Designing a minibinder against Cmr3

Target, the CRISPR-associated protein Cmr3 from Sulfolobaceae: MSKLTLVIKPLEPLMLRSSGEFDIETKGPASYAKSLLVPRPSTIAGMLASLLYKGSNKDYWLDDIKQNIKPISDICGPLIVKDNYGYVPLRIGSVFTFLKAPLKELSKCISDKISDIISFYEDKGEDYDKIDTKISKLMSQDWTDIIAIQPRLGIGLDRSRKVTKEGMLYVANYVSINASIYVIVNGDSKEIKSALDGKISTFGGEGRLVKLHILDDEAFSCDKFEDSKPGVLLSPLPVESATRFIGEFSIIGMGFDLKNNRRKEIVKAILEGSIVINSIPINEYYSIGYGSYVRIFTK

Starting binder, 82 residues: MRYRVRKDFYSEDGRVLRSEITDYSPSYSARDIIFEIADDNRREPEPERFRYRIYDEDGVVVGAVRMGATGNPFLVLLPRER

Structure prediction before any mutation:
């Protein structure tokens, strides 16, 4: 067992959708779907399950995914990477952005940028309405040429996937990523490289294509959240309880569990880009990439 | 512990137009209150115009809720260690 880096290189704009968030939190008029700027573990694990398929079907969707992604035993990430810089999501206040940091110094660089925000809130909690002013110093434009939403007009797709009414025009949001998506994988090195290196695969919705490459080493330090070890989430963190965090919280869909008369298992989660300090995580999803984060070190 | 929540309704130019105070029984944790506030905010016709502050019994702000950048509730929960 060794840690390798899966490099996912988009060949075209991707369709990355949040499948569960708006279904649970929407009160009335349905927002169709929110476009994600960063892929989620279910998309990565789904691609890997398709490529590594071992011919087993388990009753519980998570067990089925775990079986079908063997020899991979753990997935950690994702992280958008270009030119040896990582782009760590940050969603605090009214802002969603990326923090650029050297790939080999993610934890240190992110810690330096984030510690002042945590201290500000702990010392100035009454003034939290000014968080957007505080994080404006972290806003940069150096990621906007790399990661961008591309709206596209769609016709007829709704009859196969979404609504019953034919001919309806809609806007579908794609994300253009002029970079690579890094994922740390743990497993049998020879088998992983044989199955994945150099392959072209579909990834996300609408049959969009990526090219895969395997690096023999752990290109960045990727951890799973542990209570009282603060960090910035790279993927959603399913929780039983969240006790100290700064960020967005939602109910998300997990897999496809038709056995319990549901299309998707529903969990509460702290979303990627949030700062998490304490929580009671649901760690059964960790092996397929949930709860991945960049650890930070505070005072 | 008894928590108090202040619900503020803001004008478009950032002034507080009105406030509501809710006192919670000791059976509610700050975590429970944050989830109830998020649901309350989602029921408002203009959820983006509300901000909620959670105060502990010493008057210290230990949490906040408002609508986040992507339409999900933005939450801050930073109770002091005990």
């Amino acid at each position: 067992m060794s840690k390798l880096t899966l490099v996912i290189k988009p060949l075209e704009p991707l369709m990355l959708r949040s499948s569960g968030e708006f279904d649970i939190e929407t009160k009335g008029p349905a927002s169709y779907a929110k476009s994600l700027l960063v892929p989620r573990p279910s998309t990565i694990a789904g691609m890997l399950a398709s490529l590594l398929y071992k011919g087993s079907n388990k009753d519980y969707w998570l067990d089925d995914i775990k079986q079908n992604i063997k020899p991979i035993s753990d997935i950690c990430g994702p992280l958008i990477v270009k030119d040896n810089y990582g782009y760590v999501p940050l969603r605090i206040g009214s802002v969603f952005t990326f923090l650029k940091a050297p790939l080999k110094e993610l934890s240190k660089c992110i810690s330096d940028k984030i510690s002042d925000i945590i201290s500000f809130y702990e010392d100035k909690g009454e003034d939290y309405d000014k968080i957007d002013t505080k994080i404006s110093k972290l806003m940069s434009q150096d990621w906007t040429d790399i990661i961008a939403i591309q709206p596209r007009l769609g016709i007829g797709l709704d009859r196969s996937r979404k609504v019953t009414k034919e001919g309806m025009l809609y806007v579908a949001n794609y994300v253009s990523i002029n970079a690579s998506i890094y994922v740390i994988v743990n497993g049998d090195s020879k088998e992983i490289k044989s199955a994945l290196d150099g392959k072209i695969s579909t990834f996300g919705g609408e049959g969009r294509l990526v090219k895969l490459h395997i690096l023999d080493d752990e290109a960045f330090s990727c951890d799973k959240f542990e209570d009282s070890k603060p960090g910035v989430l790279l993927s959603p963190l399913p929780v039983e309880s969240a006790t100290r965090f700064i960020g967005e919280f939602s109910i998300i869909g997990m897999g496809f569990d038709l056995k319990n008369n549901r299309r998707k298992e529903i969990v509460k989660a702290i979303l990627e880009g949030s700062i998490v300090i304490n929580s009671i995580p649901i760690n059964e999803y960790y092996s397929i990439g949930y709860g991945s984060y960049v650890r930070i070190f505070t005072k | 512990m008894r928590y108090r929540v202040r619900k503020d309704f803001y004008s478009e130019d950032g002034r507080v137009l009105r406030s509501e105070i809710t006192d919670y029984s000791p059976s509610y944790s700050a975590r429970d209150i944050i989830f109830e506030i998020a649901d309350d905010n989602r029921r408002e016709p203009e959820p983006e115009r509300f901000r909620y502050r959670i105060y502990d019994e010493d008057g210290v702000v230990v949490g906040a809720v408002r609508m986040g950048a992507t339409g999900n509730p933005f939450l801050v929960l930073l109770p002091r260690e005990r």

The site centres on the target strand from Thr243 to Ser250, which pairs with the binder's fifth strand. Nearby lie target residues Arg91 to Phe96 and a helical region from Tyr121 to Asp132. All structures and outcomes here are unverified computational predictions. Each variant is compared with the parent sequence, the best design so far, and every mutation is in the binder.

1. Problem: With histidine in place of Arg51 and proline in place of Gly68, would binding suffer? Solution: Yes, it is predicted to suffer. Arg51 forms a salt bridge with target Asp129, while Gly68 only grazes target Gly93 and Glu248. The variant has no reliable docked position. The lost charge or a proline distorting its strand could be responsible, and the parent stays.

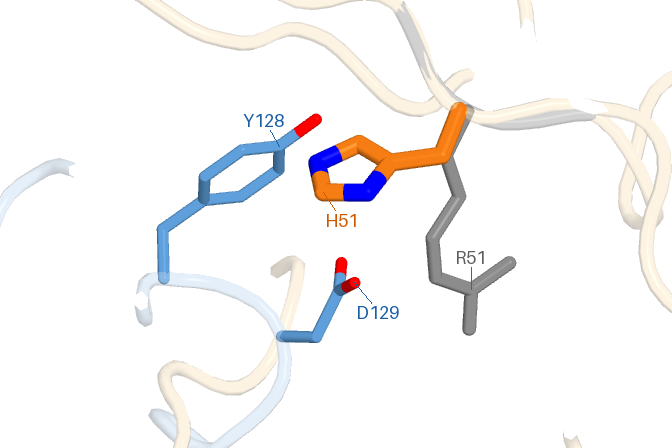
Histidine in place of Arg51, overlaid on the earlier pose near target Tyr128 and Asp129, with the old side chain gray, the new one orange and target residues blue. Each close-up shows one of several predicted models, with close polar atoms joined by dashes; the text follows the consensus of the predictions, so the two can differ.

2. Problem: Does phenylalanine in place of Leu77 strengthen, weaken or preserve binding? Solution: It strengthens it greatly, by this estimate. Both residues rest against target Thr243, but Phe77 adds a backbone hydrogen bond with target Phe245, and binder Leu78 now meets target Glu122. The larger ring may seat the strand's end so that pairing extends. This variant becomes the parent.

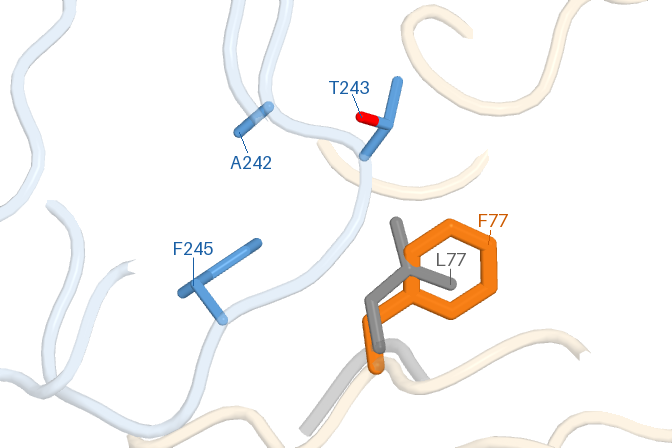
Phenylalanine in place of Leu77, with target Ala242, Thr243 and Phe245.

3. Problem: Is a variant with methionine in place of Ala69 and lysine in place of Asn72 likely to gain or lose affinity? Solution: It is likely to lose a great deal. Ala69 nestles against target Ser94 and Val95, its backbone bonding to target Glu248, and Asn72 hydrogen-bonds to target Lys34 and Ser250. No dependable pose remains. Crowding by methionine or an ill-placed positive charge might explain this. Neither mutation is kept.

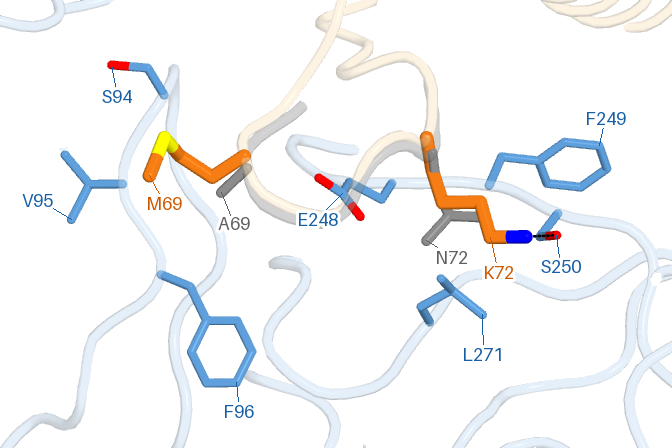
Methionine in place of Ala69 and lysine in place of Asn72, with target Ser94, Val95, Glu248 and Ser250.

4. Problem: What is the expected effect of phenylalanine in place of Arg31? Solution: It is expected to enhance binding. From the binder's helix, Arg31 touches target Ser241 and hydrogen-bonds to the backbone of target Glu240. Phe31 gives up that bond but lies against target Glu240, Ser241, Ala242, Phe249 and Lys268. Broader packing probably outweighs the loss, and Phe31 is carried forward.

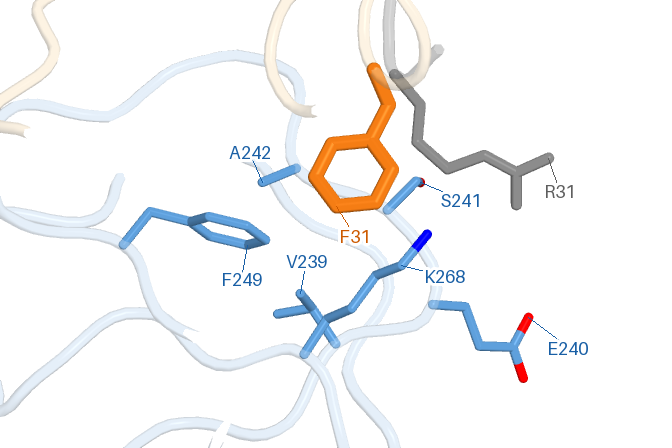
Phenylalanine in place of Arg31, with target Glu240, Ser241, Ala242, Phe249 and Lys268.

5. Problem: Leucine in place of Val61 would impair recognition of the target. True? Solution: True, according to the prediction. Val61, in a loop, touches target Glu126 and Tyr128, whereas leucine reaches only Tyr128. Binder Asn72 also trades its hydrogen bond to target Ser250 for one to Glu248. The shorter valine seems to fit better and is retained.

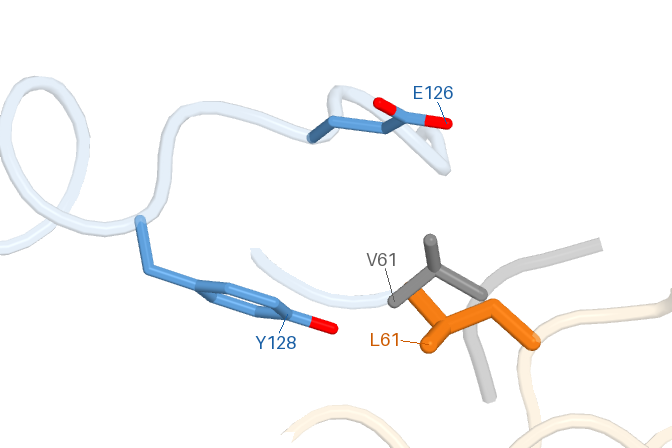
Leucine in place of Val61, with target Glu126 and Tyr128.

6. Problem: Would binding suffer with tryptophan in place of Arg51 and leucine in place of Phe77? Solution: Yes, severely, in the model. The variant cannot be placed on the target with confidence. Tryptophan cannot supply the salt bridge to target Asp129, and leucine undoes the mutation that brought pairing with target Phe245. Both may contribute, and the parent stands.

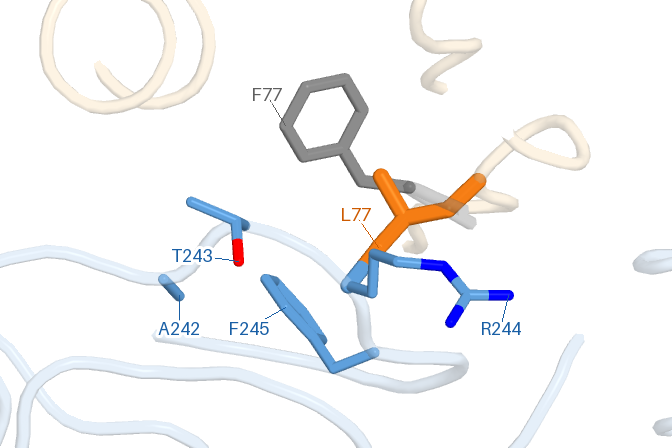
Leucine in place of Phe77, with target Thr243, Arg244 and Phe245.

7. Problem: Does histidine in place of Asn72 strengthen, weaken or preserve binding? Solution: It roughly preserves it, by this estimate. Like asparagine, histidine contacts target Glu248 and Leu271 and hydrogen-bonds to target Ser250, against which it also packs. It appears to do much the same job, and the parent keeps Asn72.

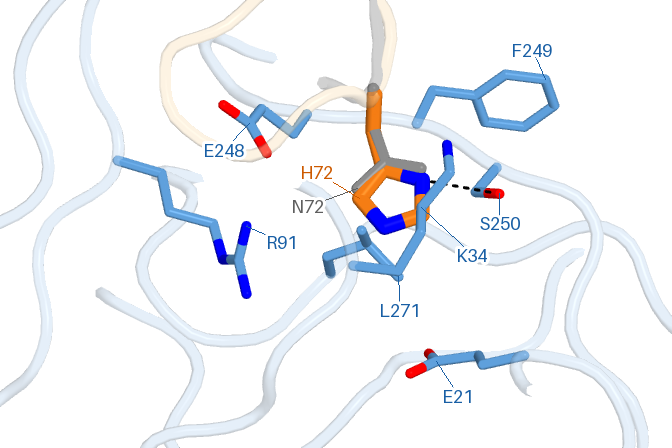
Histidine in place of Asn72, with target Glu248, Ser250 and Leu271.

8. Problem: With methionine in place of Arg42 and tryptophan in place of Phe77, is affinity likely to rise or fall? Solution: It is likely to rise. Neither residue at helix position 42 touches the target consistently. Trp77 keeps the backbone bond to target Phe245 and shifts its packing from Thr243 onto that ring. Binder Phe31 also turns toward Phe245, leaving several other contacts, and binder Phe35 gains target Val239. Aromatic clustering may help, though neither mutation can be credited alone. Both enter the parent.

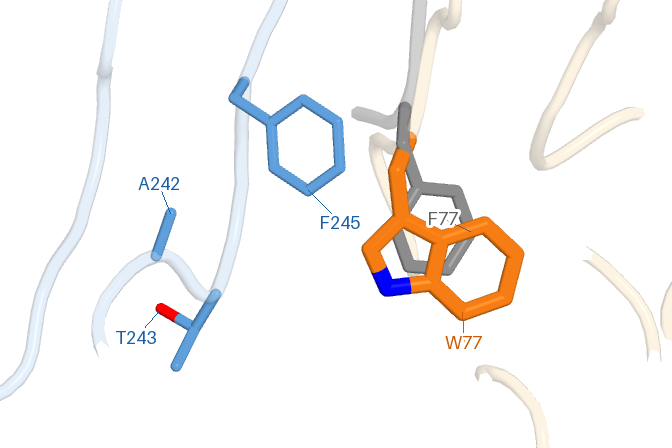
Tryptophan in place of Phe77, with target Ala242, Thr243 and Phe245.

9. Problem: What is the expected effect of histidine in place of Asn72 together with phenylalanine in place of Trp77? Solution: They are expected to diminish binding sharply. His72 hydrogen-bonds to target Glu21 and Ser250 instead of Glu248, and binder Thr70 loses its backbone bond to Glu248. Phe77 still pairs with and touches target Phe245, adding Thr243, but binder Phe31 leaves Phe245. These shifts do not clearly explain so large a drop. The parent is unchanged.

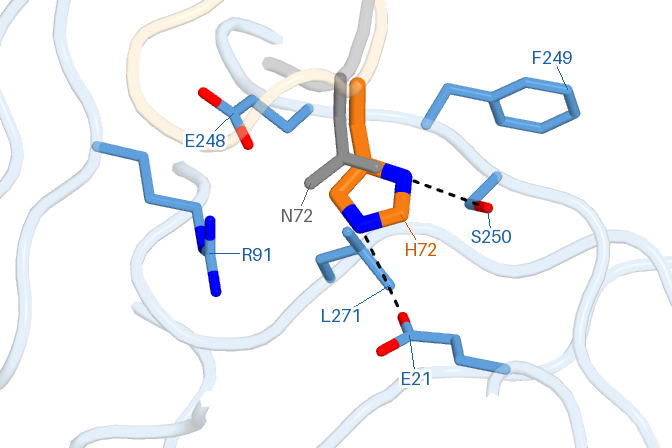
Histidine in place of Asn72, with target Glu21, Glu248, Ser250 and Leu271.

10. Problem: Histidine in place of Asn72, on its own, would impair recognition. True? Solution: Not true; predicted recognition stays about steady. Histidine forfeits the hydrogen bond to target Glu248 but rests against target Glu248, Ser250 and Leu271. The previous drop therefore seems to involve the return to Phe77, alone or in combination. Asn72 stays.

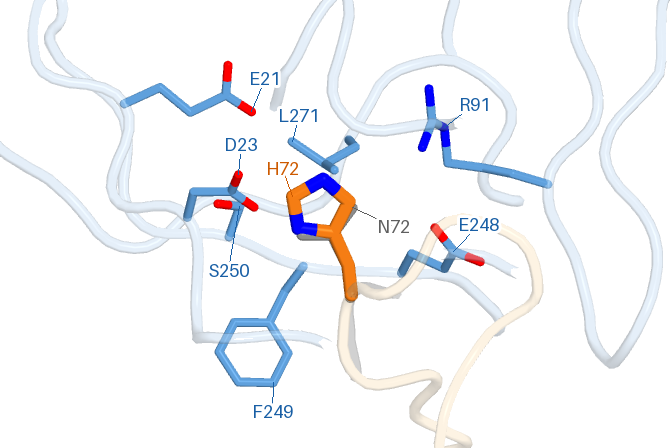
Histidine in place of Asn72, shown with target Glu248, Phe249, Ser250 and Leu271.

11. Problem: Would binding suffer with tyrosine in place of Arg80? Solution: Yes, it is predicted to suffer greatly. Neither side chain at this loop position makes lasting target contact. Amid other rearrangements, binder Pro79 loses target Arg244, binder Arg66 loses target Gly93 and binder Phe35 loses target Val239. The effect looks indirect and its cause is unclear. Arg80 is retained.

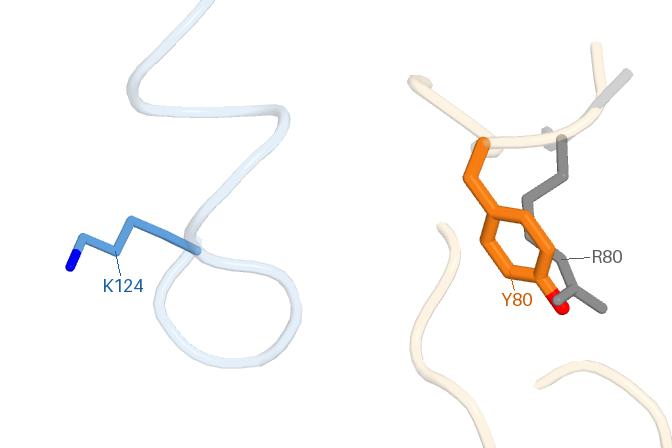
Tyrosine in place of Arg80, with target Lys124.

12. Problem: Does serine in place of Ile37, with phenylalanine in place of Trp77, strengthen, weaken or preserve binding? Solution: The pair strengthens it, by this estimate. Position 37 has no stable target contact before or after. Phe77 keeps tryptophan's contacts with target Phe245 and adds Thr243. Binder Phe35 takes over from Phe31 against Phe245, and binder Asp39 gains a salt bridge with target Lys268. Serine may let the helix settle differently, but it is not tested alone. Both mutations are carried forward.

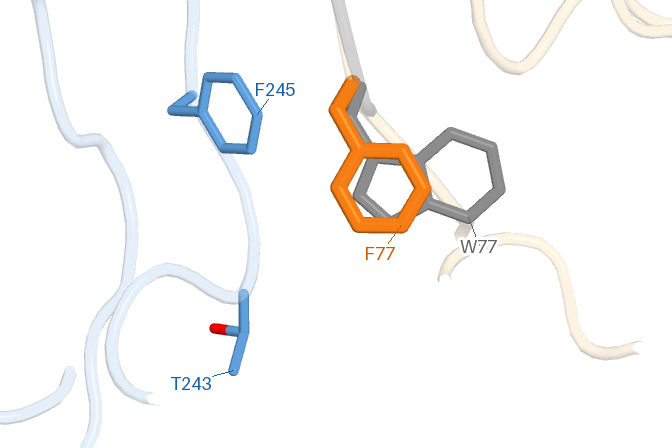
Phenylalanine in place of Trp77, with target Thr243 and Phe245.

13. Problem: Is tyrosine in place of Phe77 likely to gain or lose affinity? Solution: Likely neither. Tyrosine keeps the same packing against target Thr243 and Phe245 and the same backbone pairing. Its hydroxyl finds no new partner, suggesting that the ring does the work. The parent keeps Phe77.

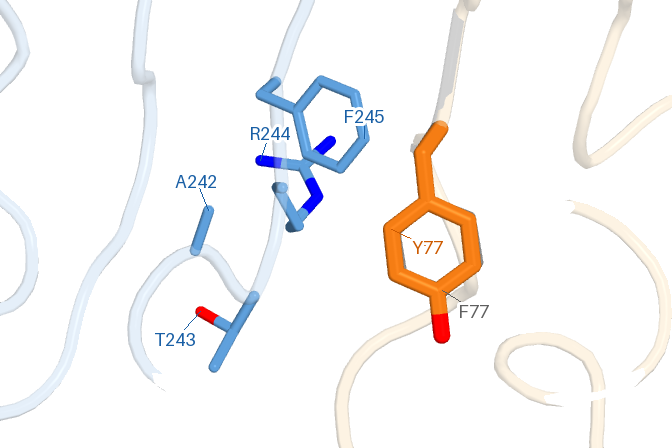
Tyrosine in place of Phe77, with target Thr243, Arg244 and Phe245.

14. Problem: What is the expected effect of leucine in place of Asn72? Solution: Little or none is expected. Asparagine hydrogen-bonds to target Glu248 and Ser250, while leucine simply packs against both. Those bonds appear replaceable by the contact of a similarly sized side chain. Asn72 remains.

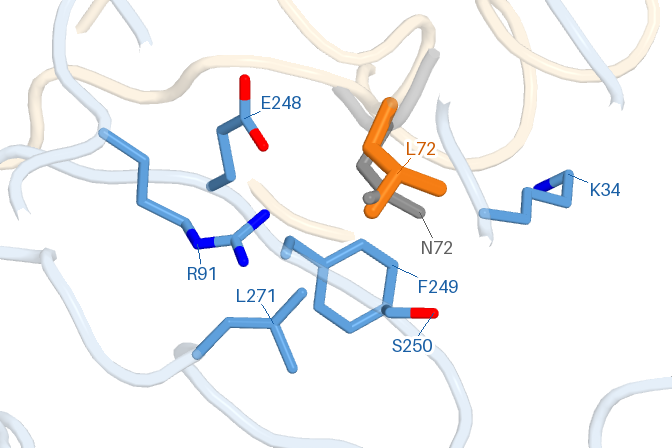
Leucine in place of Asn72, with target Glu248, Phe249 and Ser250.

15. Problem: Leucine in place of Phe35, with glutamate in place of Phe74, would impair recognition. True? Solution: Not true; modelled recognition holds about level. Leu35 keeps target Val239 and Phe249 but loses Phe245. Glu74 gives up the ring's packing against target Ile92, Ile246 and Glu248, yet hydrogen-bonds to target Tyr121 and the backbone of Gly93. New bonds may offset lost packing, though the two mutations' effects cannot be separated. Neither is adopted.

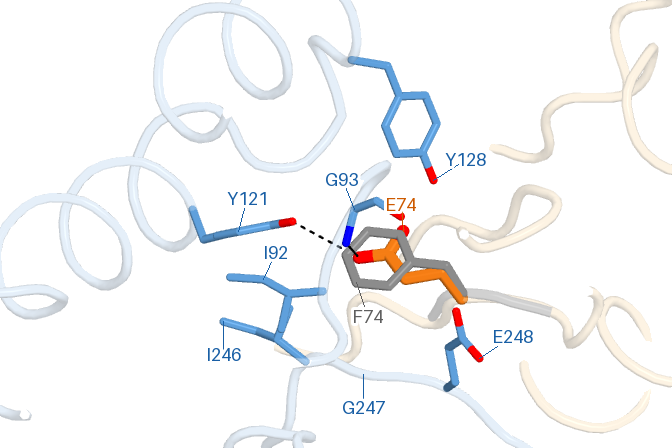
Glutamate in place of Phe74, with target Ile92, Gly93, Tyr121 and Ile246.

The best design overall is variant 12, which carries Phe31, Ser37, Met42 and Phe77 and is predicted to bind far better than the starting binder.

Final sequence: MRYRVRKDFYSEDGRVLRSEITDYSPSYSAFDIIFESADDNMREPEPERFRYRIYDEDGVVVGAVRMGATGNPFLVFLPRER

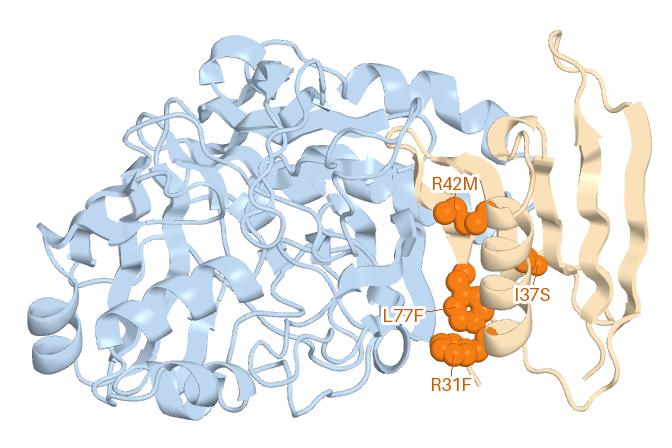
The final complex, with the target pale blue, the binder pale orange and side chains that differ from the start as orange spheres.

The predictions favor a binder strand that pairs through positions 73, 75 and 77 with target Phe249, Gly247 and Phe245. Position 77 prefers an aromatic ring to leucine, with the best ring depending on the surrounding sequence. On the binder's helix, they favor phenylalanine over arginine at 31, and nonpolar side chains at 31 and 35 facing the patch formed by target Val239, Phe245 and Phe249. Salt bridges flank this core, from binder Asp39 to target Lys268 and from binder Arg51 and Arg66 to target Asp129, with Arg66 also reaching Asp132. Position 72 generally accepts asparagine, histidine or leucine, and 74 tolerates glutamate, at least alongside Leu35. The predictions argue against leucine at 61 and tyrosine at 80. They also advise caution in replacing Arg51 or introducing Pro68, Met69 or Lys72, although these were tried only in pairs.